The target was a putative choline kinase involved in LPS biosynthesis, from Vibrio.

Target sequence: MGWQEALQLDNSLNSLSDYFDSPPEQMELLSGGLSNRCWKISQDECHYVWRPVSKSTLSFGISRANEFHLLNALNNYSFSPNPVLLNESGLLVKWIEGEPVQDQISQDELLHILASVHKVKINDKPIQKLLFSEKVDHYWMQIKPEFKTESLERLYKKHREPLYLAETDRTLCHFDLGAYNLIRTDQGLGVIDWEYSAIGDPRMDLAMTIEVSDLNPEVAVAMYCQFRGIGFDAMEEWQEGVKGWLPKIRLLGLLWYLLGHQLWGTSLYKERAEELQDQLMKIRS

Starting minibinder sequence: MSDSKNEVPLSQLAALALWLARRAGLTKDDIGYDVNDSDFDKYTPEQVEDILNKAWNGLSDEQKEEFPELKKEIKKQLKIQFKKQ

Predicted complex (target, then binder):
């Protein structure tokens, strides 16, 4: 669609009026399906992604400033988008040229790129740390009382605490790395959508990738350990850590879907939350 | 769908099988393989299957409940490996 049509749909785009010398040639609303709405912007054979600040970014605790700083820290690595500008309305990044992998990726490739993310050297970069209980509580406090049944409150109290991890064992984590955030390029895999990313527990990040990709946990941990160079004697800690994180990340996902249902009214999000709640209730039986 | 999409390399199946044997408290005398061996590339699909079967049978019922999908996944992966012969 054209620039003027896009401005009618998203007022945040007005903040880009001075960046482009003339109105962009093409605007495309990217389907997030389960997240915020972003724009593909095409101008002079250059392509960009506009990642706006919105009601949803505030509700989910998404910081475009943290994302901008994180992407700048990744500038020396070839797999992430190059940041262009940050303003009060959003973040502009360069488009990654390639084809979405969708469901055409092996476990080997997926776990290898995840391990590569966890190996990134941070070196005093100003990247936000994930405080898991605070993240869970931030979602919980916004959930309407009508959804806070006695059963849900028990799950929240049971699973809101993180596993122990020494500070020196924390790594860069994507926290949303599945096939849907991968682009196959001429130079390897590109990784997009870093809005949930932070310094955190790589066992949690691995558990999230296992969950969204429907992988066998024990097999996935074994494969991941080889890519990280984690010795056979240490694999037990990783097997137990991922097992311990799975119910906790399911609680986080449950609350994410409930909050998304509240924001957008989609029945699919409520159904997904109910499925996760049922899974968590069955673990106790 | 392509079997190679979901394929686990044989060396990683060997690592998992030996890990299970150690978790079951099994020794070389119990299974005929060194449970502390880190040279995972030397095993054949038949040897990995033998290790996995012995390791699984050595787990208690409580331990087996910790891994509800693992036996099914192991069988699936070994079937892929045997097709490559």
């Amino acid at each position: 669609m054209g620039w003027q049509e896009a401005l009618q749909l998203d007022n945040s785009l007005n903040s880009l009026s001075d960046y482009f010398d003339s109105p962009p040639e093409q605007m495309e609303l990217l389907s997030g399906g389960l997240s915020n709405r972003c724009w593909k912007i095409s101008q002079d054979e250059c392509h960009y992604v506009w990642r706006p600040v919105s009601k949803s970014t505030l509700s989910f605790g998404i910081s475009r400033a943290n994302e901008f700083h994180l992407l700048n820290a990744l500038n020396n690595y070839s797999f992430s988008p190059n940041p262009v500008l940050l303003n009060e309305s959003g973040l502009l990044v360069k488009w990654i040229e390639g084809e979405p992998v969708q469901d055409q990726i092996s476990q080997d490739e997926l776990l290898h790129i995840l391990a590569s993310v966890h190996k990134v050297k941070i070196n005093d970069k100003p990247i936000q740390k994930l405080l898991f209980s605070e993240k869970v509580d931030h979602y919980w406090m916004q959930i309407k009382p009508e959804f806070k049944t006695e059963s849900l409150e028990r799950l929240y109290k049971k699973h809101r605490e993180p596993l122990y991890l020494a500070e020196t064992d924390r790594t860069l984590c994507h926290f949303d790395l599945g096939a849907y955030n991968l682009i196959r390029t001429d130079q390897g895999l590109g990784v997009i959508d870093w809005e949930y990313s932070a310094i955190g527990d790589p066992r949690m990040d691995l558990a999230m990738t296992i969950e969204v990709s429907d992988l066998n946990p024990e097999v996935a941990v074994a494969m991941y350990c080889q890519f990280r160079g984690i010795g056979f004697d240490a694999m037990e800690e990783w097997q137990e850590g991922v097992k311990g994180w799975l119910p906790k990340i399911r609680l986080l996902g449950l609350l994410w879907y409930l909050l998304g249902h509240q924001l957008w009214g989609t029945s699919l999000y409520k159904e997904r939350a109910e499925e996760l709640q049922d899974q968590l209730m069955k673990i106790r039986s | 769908m392509s079997d190679s999409k979901n394929e686990v390399p044989l060396s990683q199946l060997a690592a998992l099988a030996l890990w299970l044997a150690r978790r079951a408290g099994l020794t070389k005398d119990d299974i005929g393989y060194d449970v502390n061996d880190s040279d995972f590339d030397k095993y054949t699909p038949e040897q990995v299957e033998d290790i996995l079967n012995k390791a699984w049978n050595g787990l208690s019922d409580e331990q087996k409940e910790e891994f509800p999908e693992l036996k099914k996944e192991i069988k699936k992966q070994l079937k892929i490996q045997f097709k490559k012969q």

All structures and binding outcomes here were computed predictions, and none was checked by experiment.

The W19Y variant was dropped, as it was predicted to bind far worse than its parent, the starting design. On the binder's first helix, W19 had rested against target residues E218, F232, M235 and Q239 and hydrogen-bonded to E236. With tyrosine there, the binder could not be placed reliably. The smaller ring probably could not cover that surface while also presenting a hydrogen-bond donor in the same place.

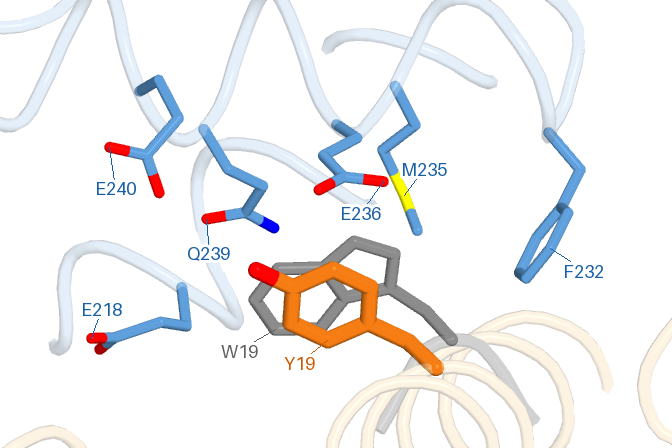
W19Y, with the old side chain in gray, the new one in orange, and target residues E218, F232, M235, E236, Q239 and E240 in blue. Throughout, dashed lines are the polar contacts of just the one model drawn; the text follows the consensus of the predictions, so the two can differ.

The K71Y variant looked like an improvement in predicted binding, and it became the parent. Neither lysine nor tyrosine at this position in the binder's fourth helix kept steady contact with the target. Elsewhere, binder L16 gained packing against target A222, while binder N6 lost its backbone hydrogen bond to target Q107. The tyrosine may have acted indirectly on how the binder sat, but the contacts did not establish a cause.

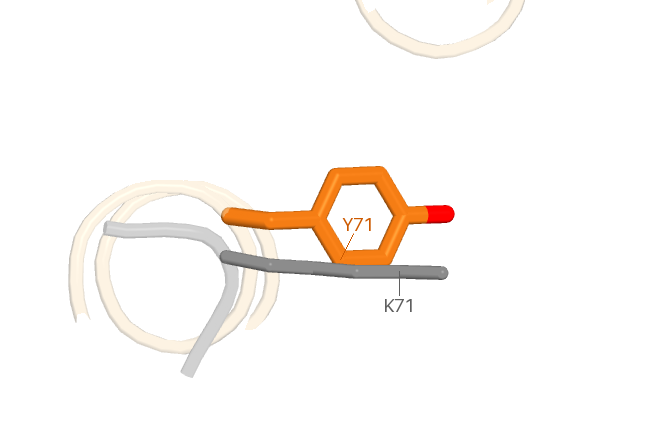
K71Y, with no target residue near enough to be drawn.

When G58A was put into the binder, predicted affinity held about level, and the edit was not kept. Position 58, in the binder's second helix, made no lasting contact with the target before or after. Alanine generally suits a helix better than glycine does, but no benefit showed here.

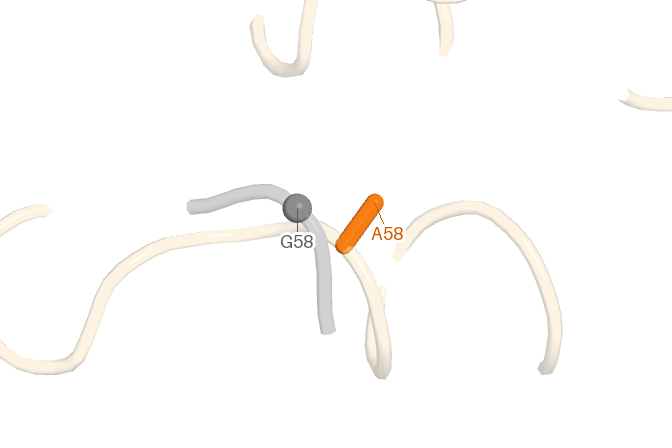
G58A, with no target residue within drawing range.

The L16I edit seemed to hurt modelled binding badly. In the parent, L16 on the first helix lay against target E218, V219 and A222, whereas the variant gave no dependable bound structure. Isoleucine matches leucine in size and is similarly nonpolar, but it branches nearer the backbone, which suggested that this site was sensitive to shape.

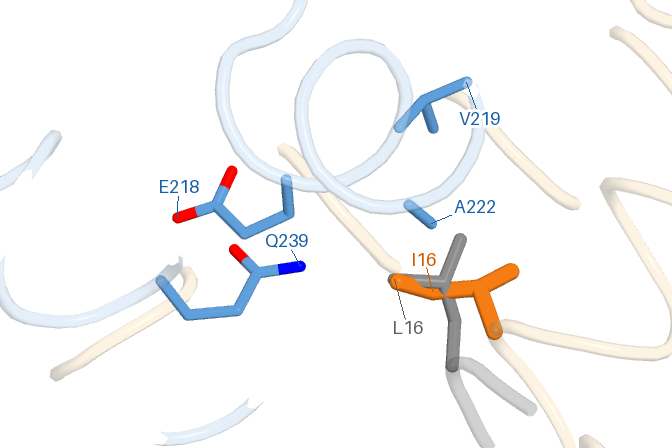
L16I beside target E218, V219, A222 and Q239.

Variant S38R was classed as strongly affinity-reducing in the prediction. S38, in a binder loop, had only grazed target F232, and with arginine the binder's placement became uncertain. A long, charged side chain may have crowded that spot or disturbed the loop, though so faint a contact offered little explanation.

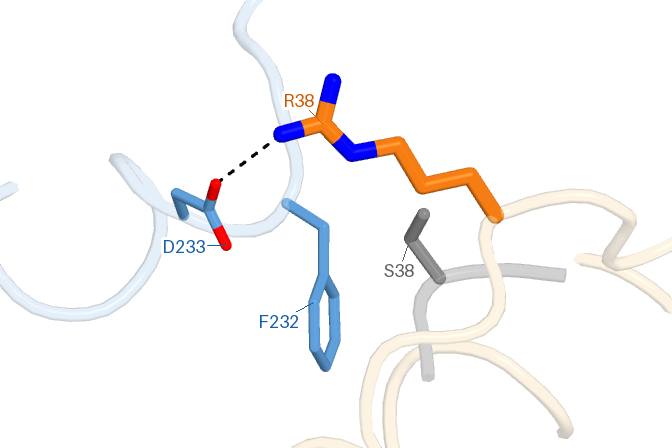
S38R near target F232 and D233.

The L16F variant was discarded, with far weaker predicted binding than the parent. Leucine's fit against target E218, V219 and A222 gave way to a complex too uncertain to interpret. A rigid aromatic ring was plausibly a poor match for the space between the binder and target helices.

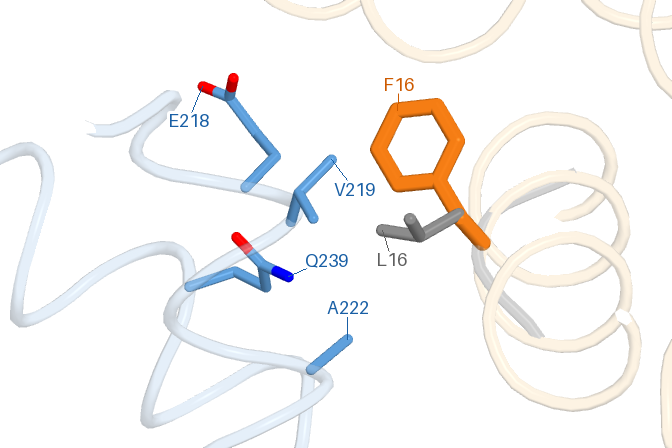
L16F laid onto the parent's pose, with target E218, V219, A222 and Q239.

The W19L variant looked like a long step backward in computed binding. Binder L19 still packed against target F232 and Q239 and also touched E236, but tryptophan's hydrogen bond to E236 was gone, as was its packing with E218 and M235. Hydrophobic character alone apparently could not replace the reach and the ring NH of the indole.

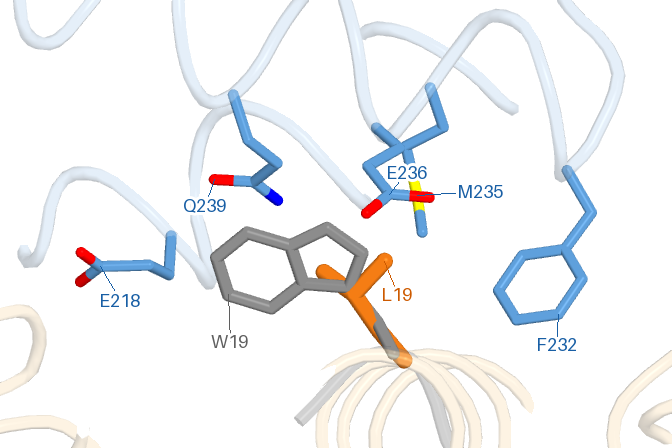
W19L among target E218, F232, M235, E236 and Q239.

With E66Q in the binder, expected affinity fell sharply. E66, on the binder's third helix, had formed a salt bridge with target K243, while glutamine merely brushed target K243 and E218. A close approach between the positive charges of binder R23 and target K243 also disappeared, without rescuing the variant. Since glutamine is nearly the same size as glutamate, the missing negative charge was the likely cause.

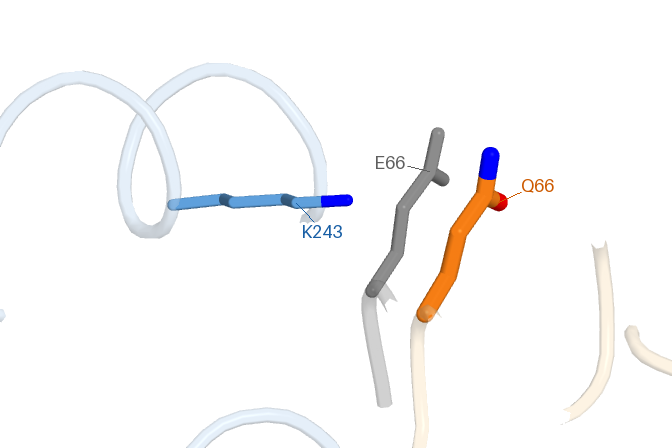
E66Q next to target K243.

The L16M edit appeared to do serious harm to predicted binding. No trustworthy arrangement emerged to show whether methionine could reach target E218, V219 and A222 as leucine had. Even a flexible nonpolar chain was no substitute, which again pointed to a need for leucine's particular branched shape.

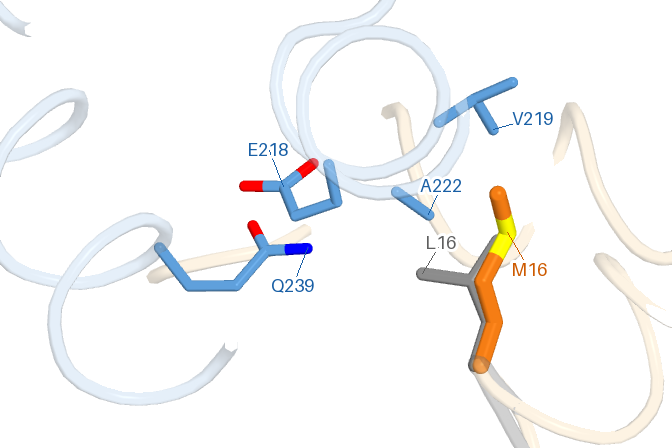
L16M overlaid on the parent's pose, with target E218, V219, A222 and Q239.

Variant D37F came out as roughly neutral for predicted affinity and was not carried forward. In a binder loop, D37 had hardly reached target F232, and phenylalanine packed against it. Binder N6 also regained its backbone hydrogen bond to target Q107, and binder E66 added packing with target K243. The extra contacts brought no clear gain, for reasons the structure left open.

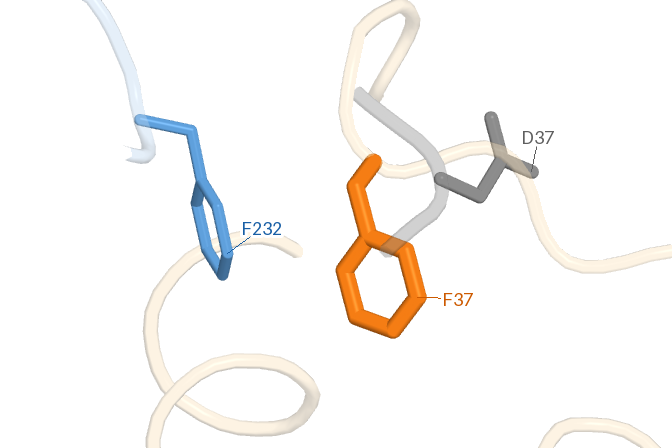
D37F beside target F232.

The W19F variant was set aside, since it was modelled as binding far worse. It had no well-defined position on the target, where tryptophan had spanned E218, F232, M235 and Q239. Phenylalanine is aromatic but smaller, and its side chain cannot donate a hydrogen bond to target E236. Taken with tyrosine and leucine, it suggested that the site depended on both the breadth of the indole and the placement of its donor.

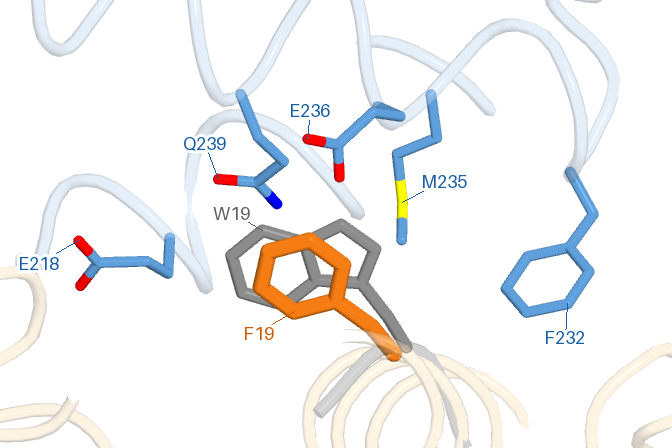
W19F laid onto the parent's pose, with target E218, F232, M235, E236 and Q239.

The L16Y variant looked like a major setback for predicted affinity. The parent's leucine had nestled against target E218, V219 and A222, but the tyrosine version could not be positioned with any certainty. It probably shared phenylalanine's shape mismatch, and it also brought a polar hydroxyl to a largely nonpolar contact.

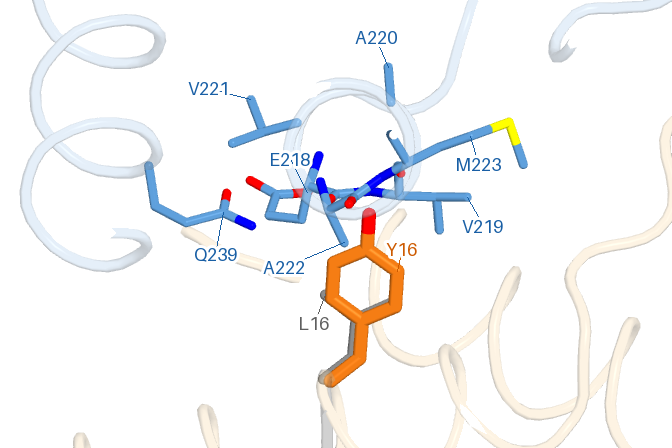
L16Y superimposed on the parent's pose, with target E218 through M223 and Q239.

When E73D went into the binder, computed affinity dropped steeply. E73 on the binder's fourth helix had leaned against target N216, and with aspartate no reliable complex was obtained. The edit preserved the charge and shortened the side chain by one carbon, so lost reach may have mattered, as may aspartate's weaker tendency to form a helix.

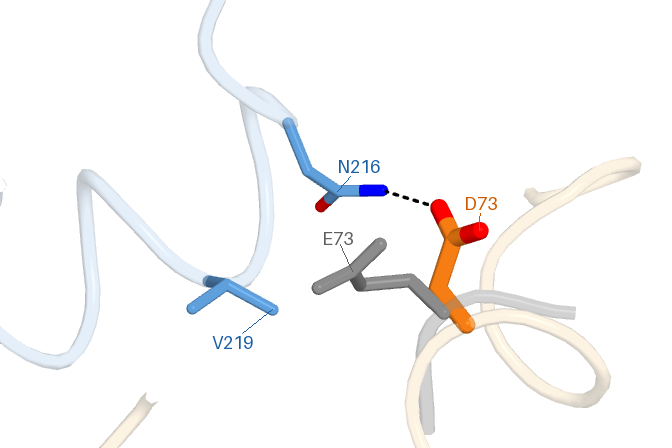
E73D near target N216 and V219.

The K5D edit seemed to hurt predicted binding. In the parent, K5 sat in the loop near the N-terminus and lightly touched target S106, whereas aspartate made no persistent contact. Reversing the charge might have been unfavorable near an acidic target surface, but the small change in contacts did not by itself account for the result.

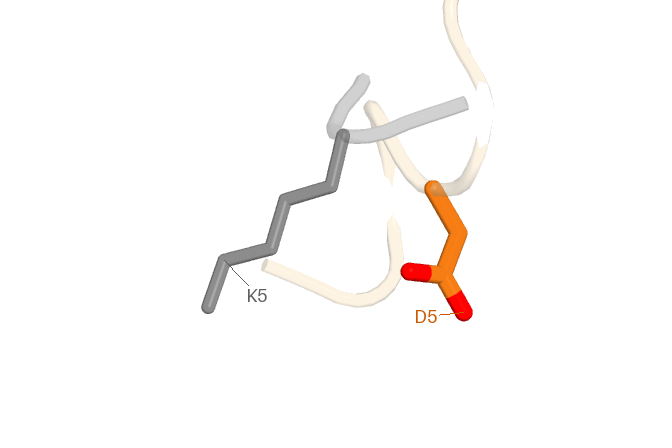
K5D, with no target residue close enough to appear.

Variant L18A was classed as greatly reducing modelled affinity. L18 on the binder's first helix had packed against target F232, and trimming it to alanine left the binding mode unresolved. A methyl group was presumably too short to help cover that aromatic ring, and the lost bulk may also have loosened the binder's own packing.

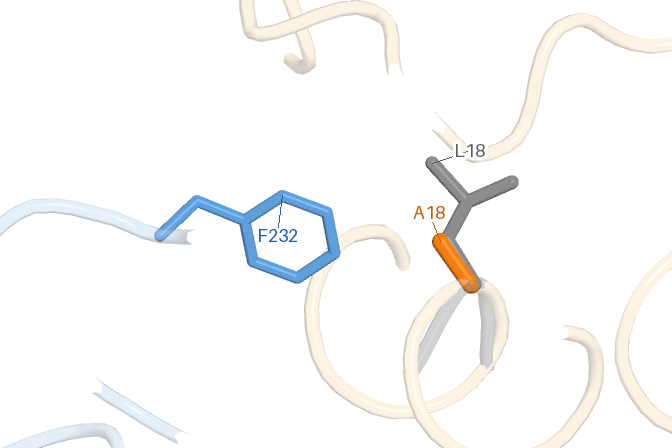
L18A laid onto the parent's pose, with target F232.

The Q12T variant was a keeper, predicted to bind far better than the parent. On the binder's first helix, Q12 had both packed against and hydrogen-bonded to target Q226. Threonine retained a hydrogen bond to Q226 and shifted its packing to target A222 and M223. Its hydroxyl and methyl groups likely suited a patch where polar and nonpolar residues lay side by side. The like-charge approach of binder R23 to target K243 also vanished, which may have contributed.

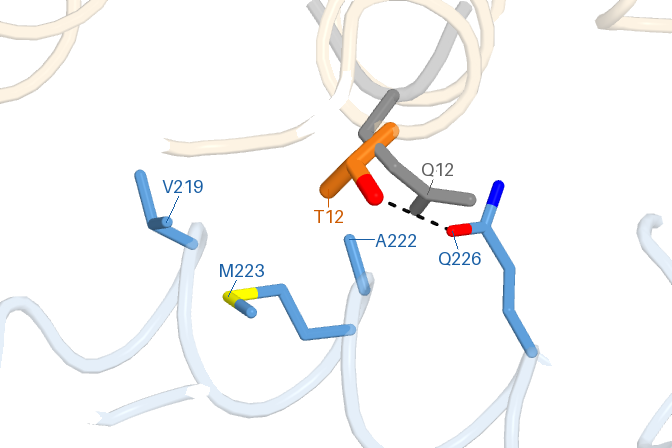
Q12T among target V219, A222, M223 and Q226.

The best design overall carried K71Y and Q12T. Its interface was modelled with confidence, and its predicted binding was far better than that of the starting design.

Final sequence: MSDSKNEVPLSTLAALALWLARRAGLTKDDIGYDVNDSDFDKYTPEQVEDILNKAWNGLSDEQKEEFPELYKEIKKQLKIQFKKQ

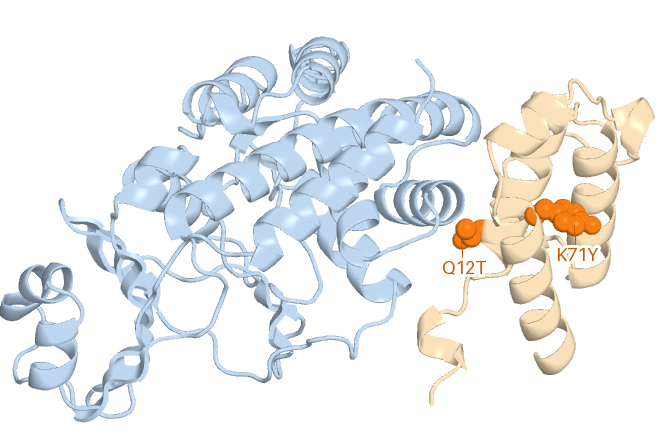
The whole final complex, with the target in pale blue, the binder in pale orange, and the side chains that differ from the start as orange spheres.

The predictions favored a binder whose first helix laid closely fitting side chains across the target's helical surface. Binder position 19 called for tryptophan, spanning target E218, F232, M235 and Q239 and hydrogen-bonding to E236. Position 16 called for leucine against target E218, V219 and A222, and position 12 did better with a compact threonine that combined packing with a hydrogen bond to target Q226. Binder L18, R22 and F40 joined W19 around target F232. In the binder's later helices, glutamate was preferred at 66, opposite target K243, and at 73, against target N216, while tyrosine helped at 71 without a steady contact of its own.

Other contacts in the final model were never tested by an edit. Binder R22 formed a salt bridge with target D233, and binder R23 did so with target E236 and E240. Binder V8 packed against target V219 and M223, binder F67 and L70 lay against target E218, and binder N6 made a backbone hydrogen bond to target Q107.

The predictions disfavored shrinking binder W19 or L18, reshaping L16, neutralizing E66, shortening E73, placing arginine at 38 and reversing the charge at 5. Even conservative edits were costly at closely fitted positions, and added contact, as with phenylalanine at 37, did not guarantee better predicted binding.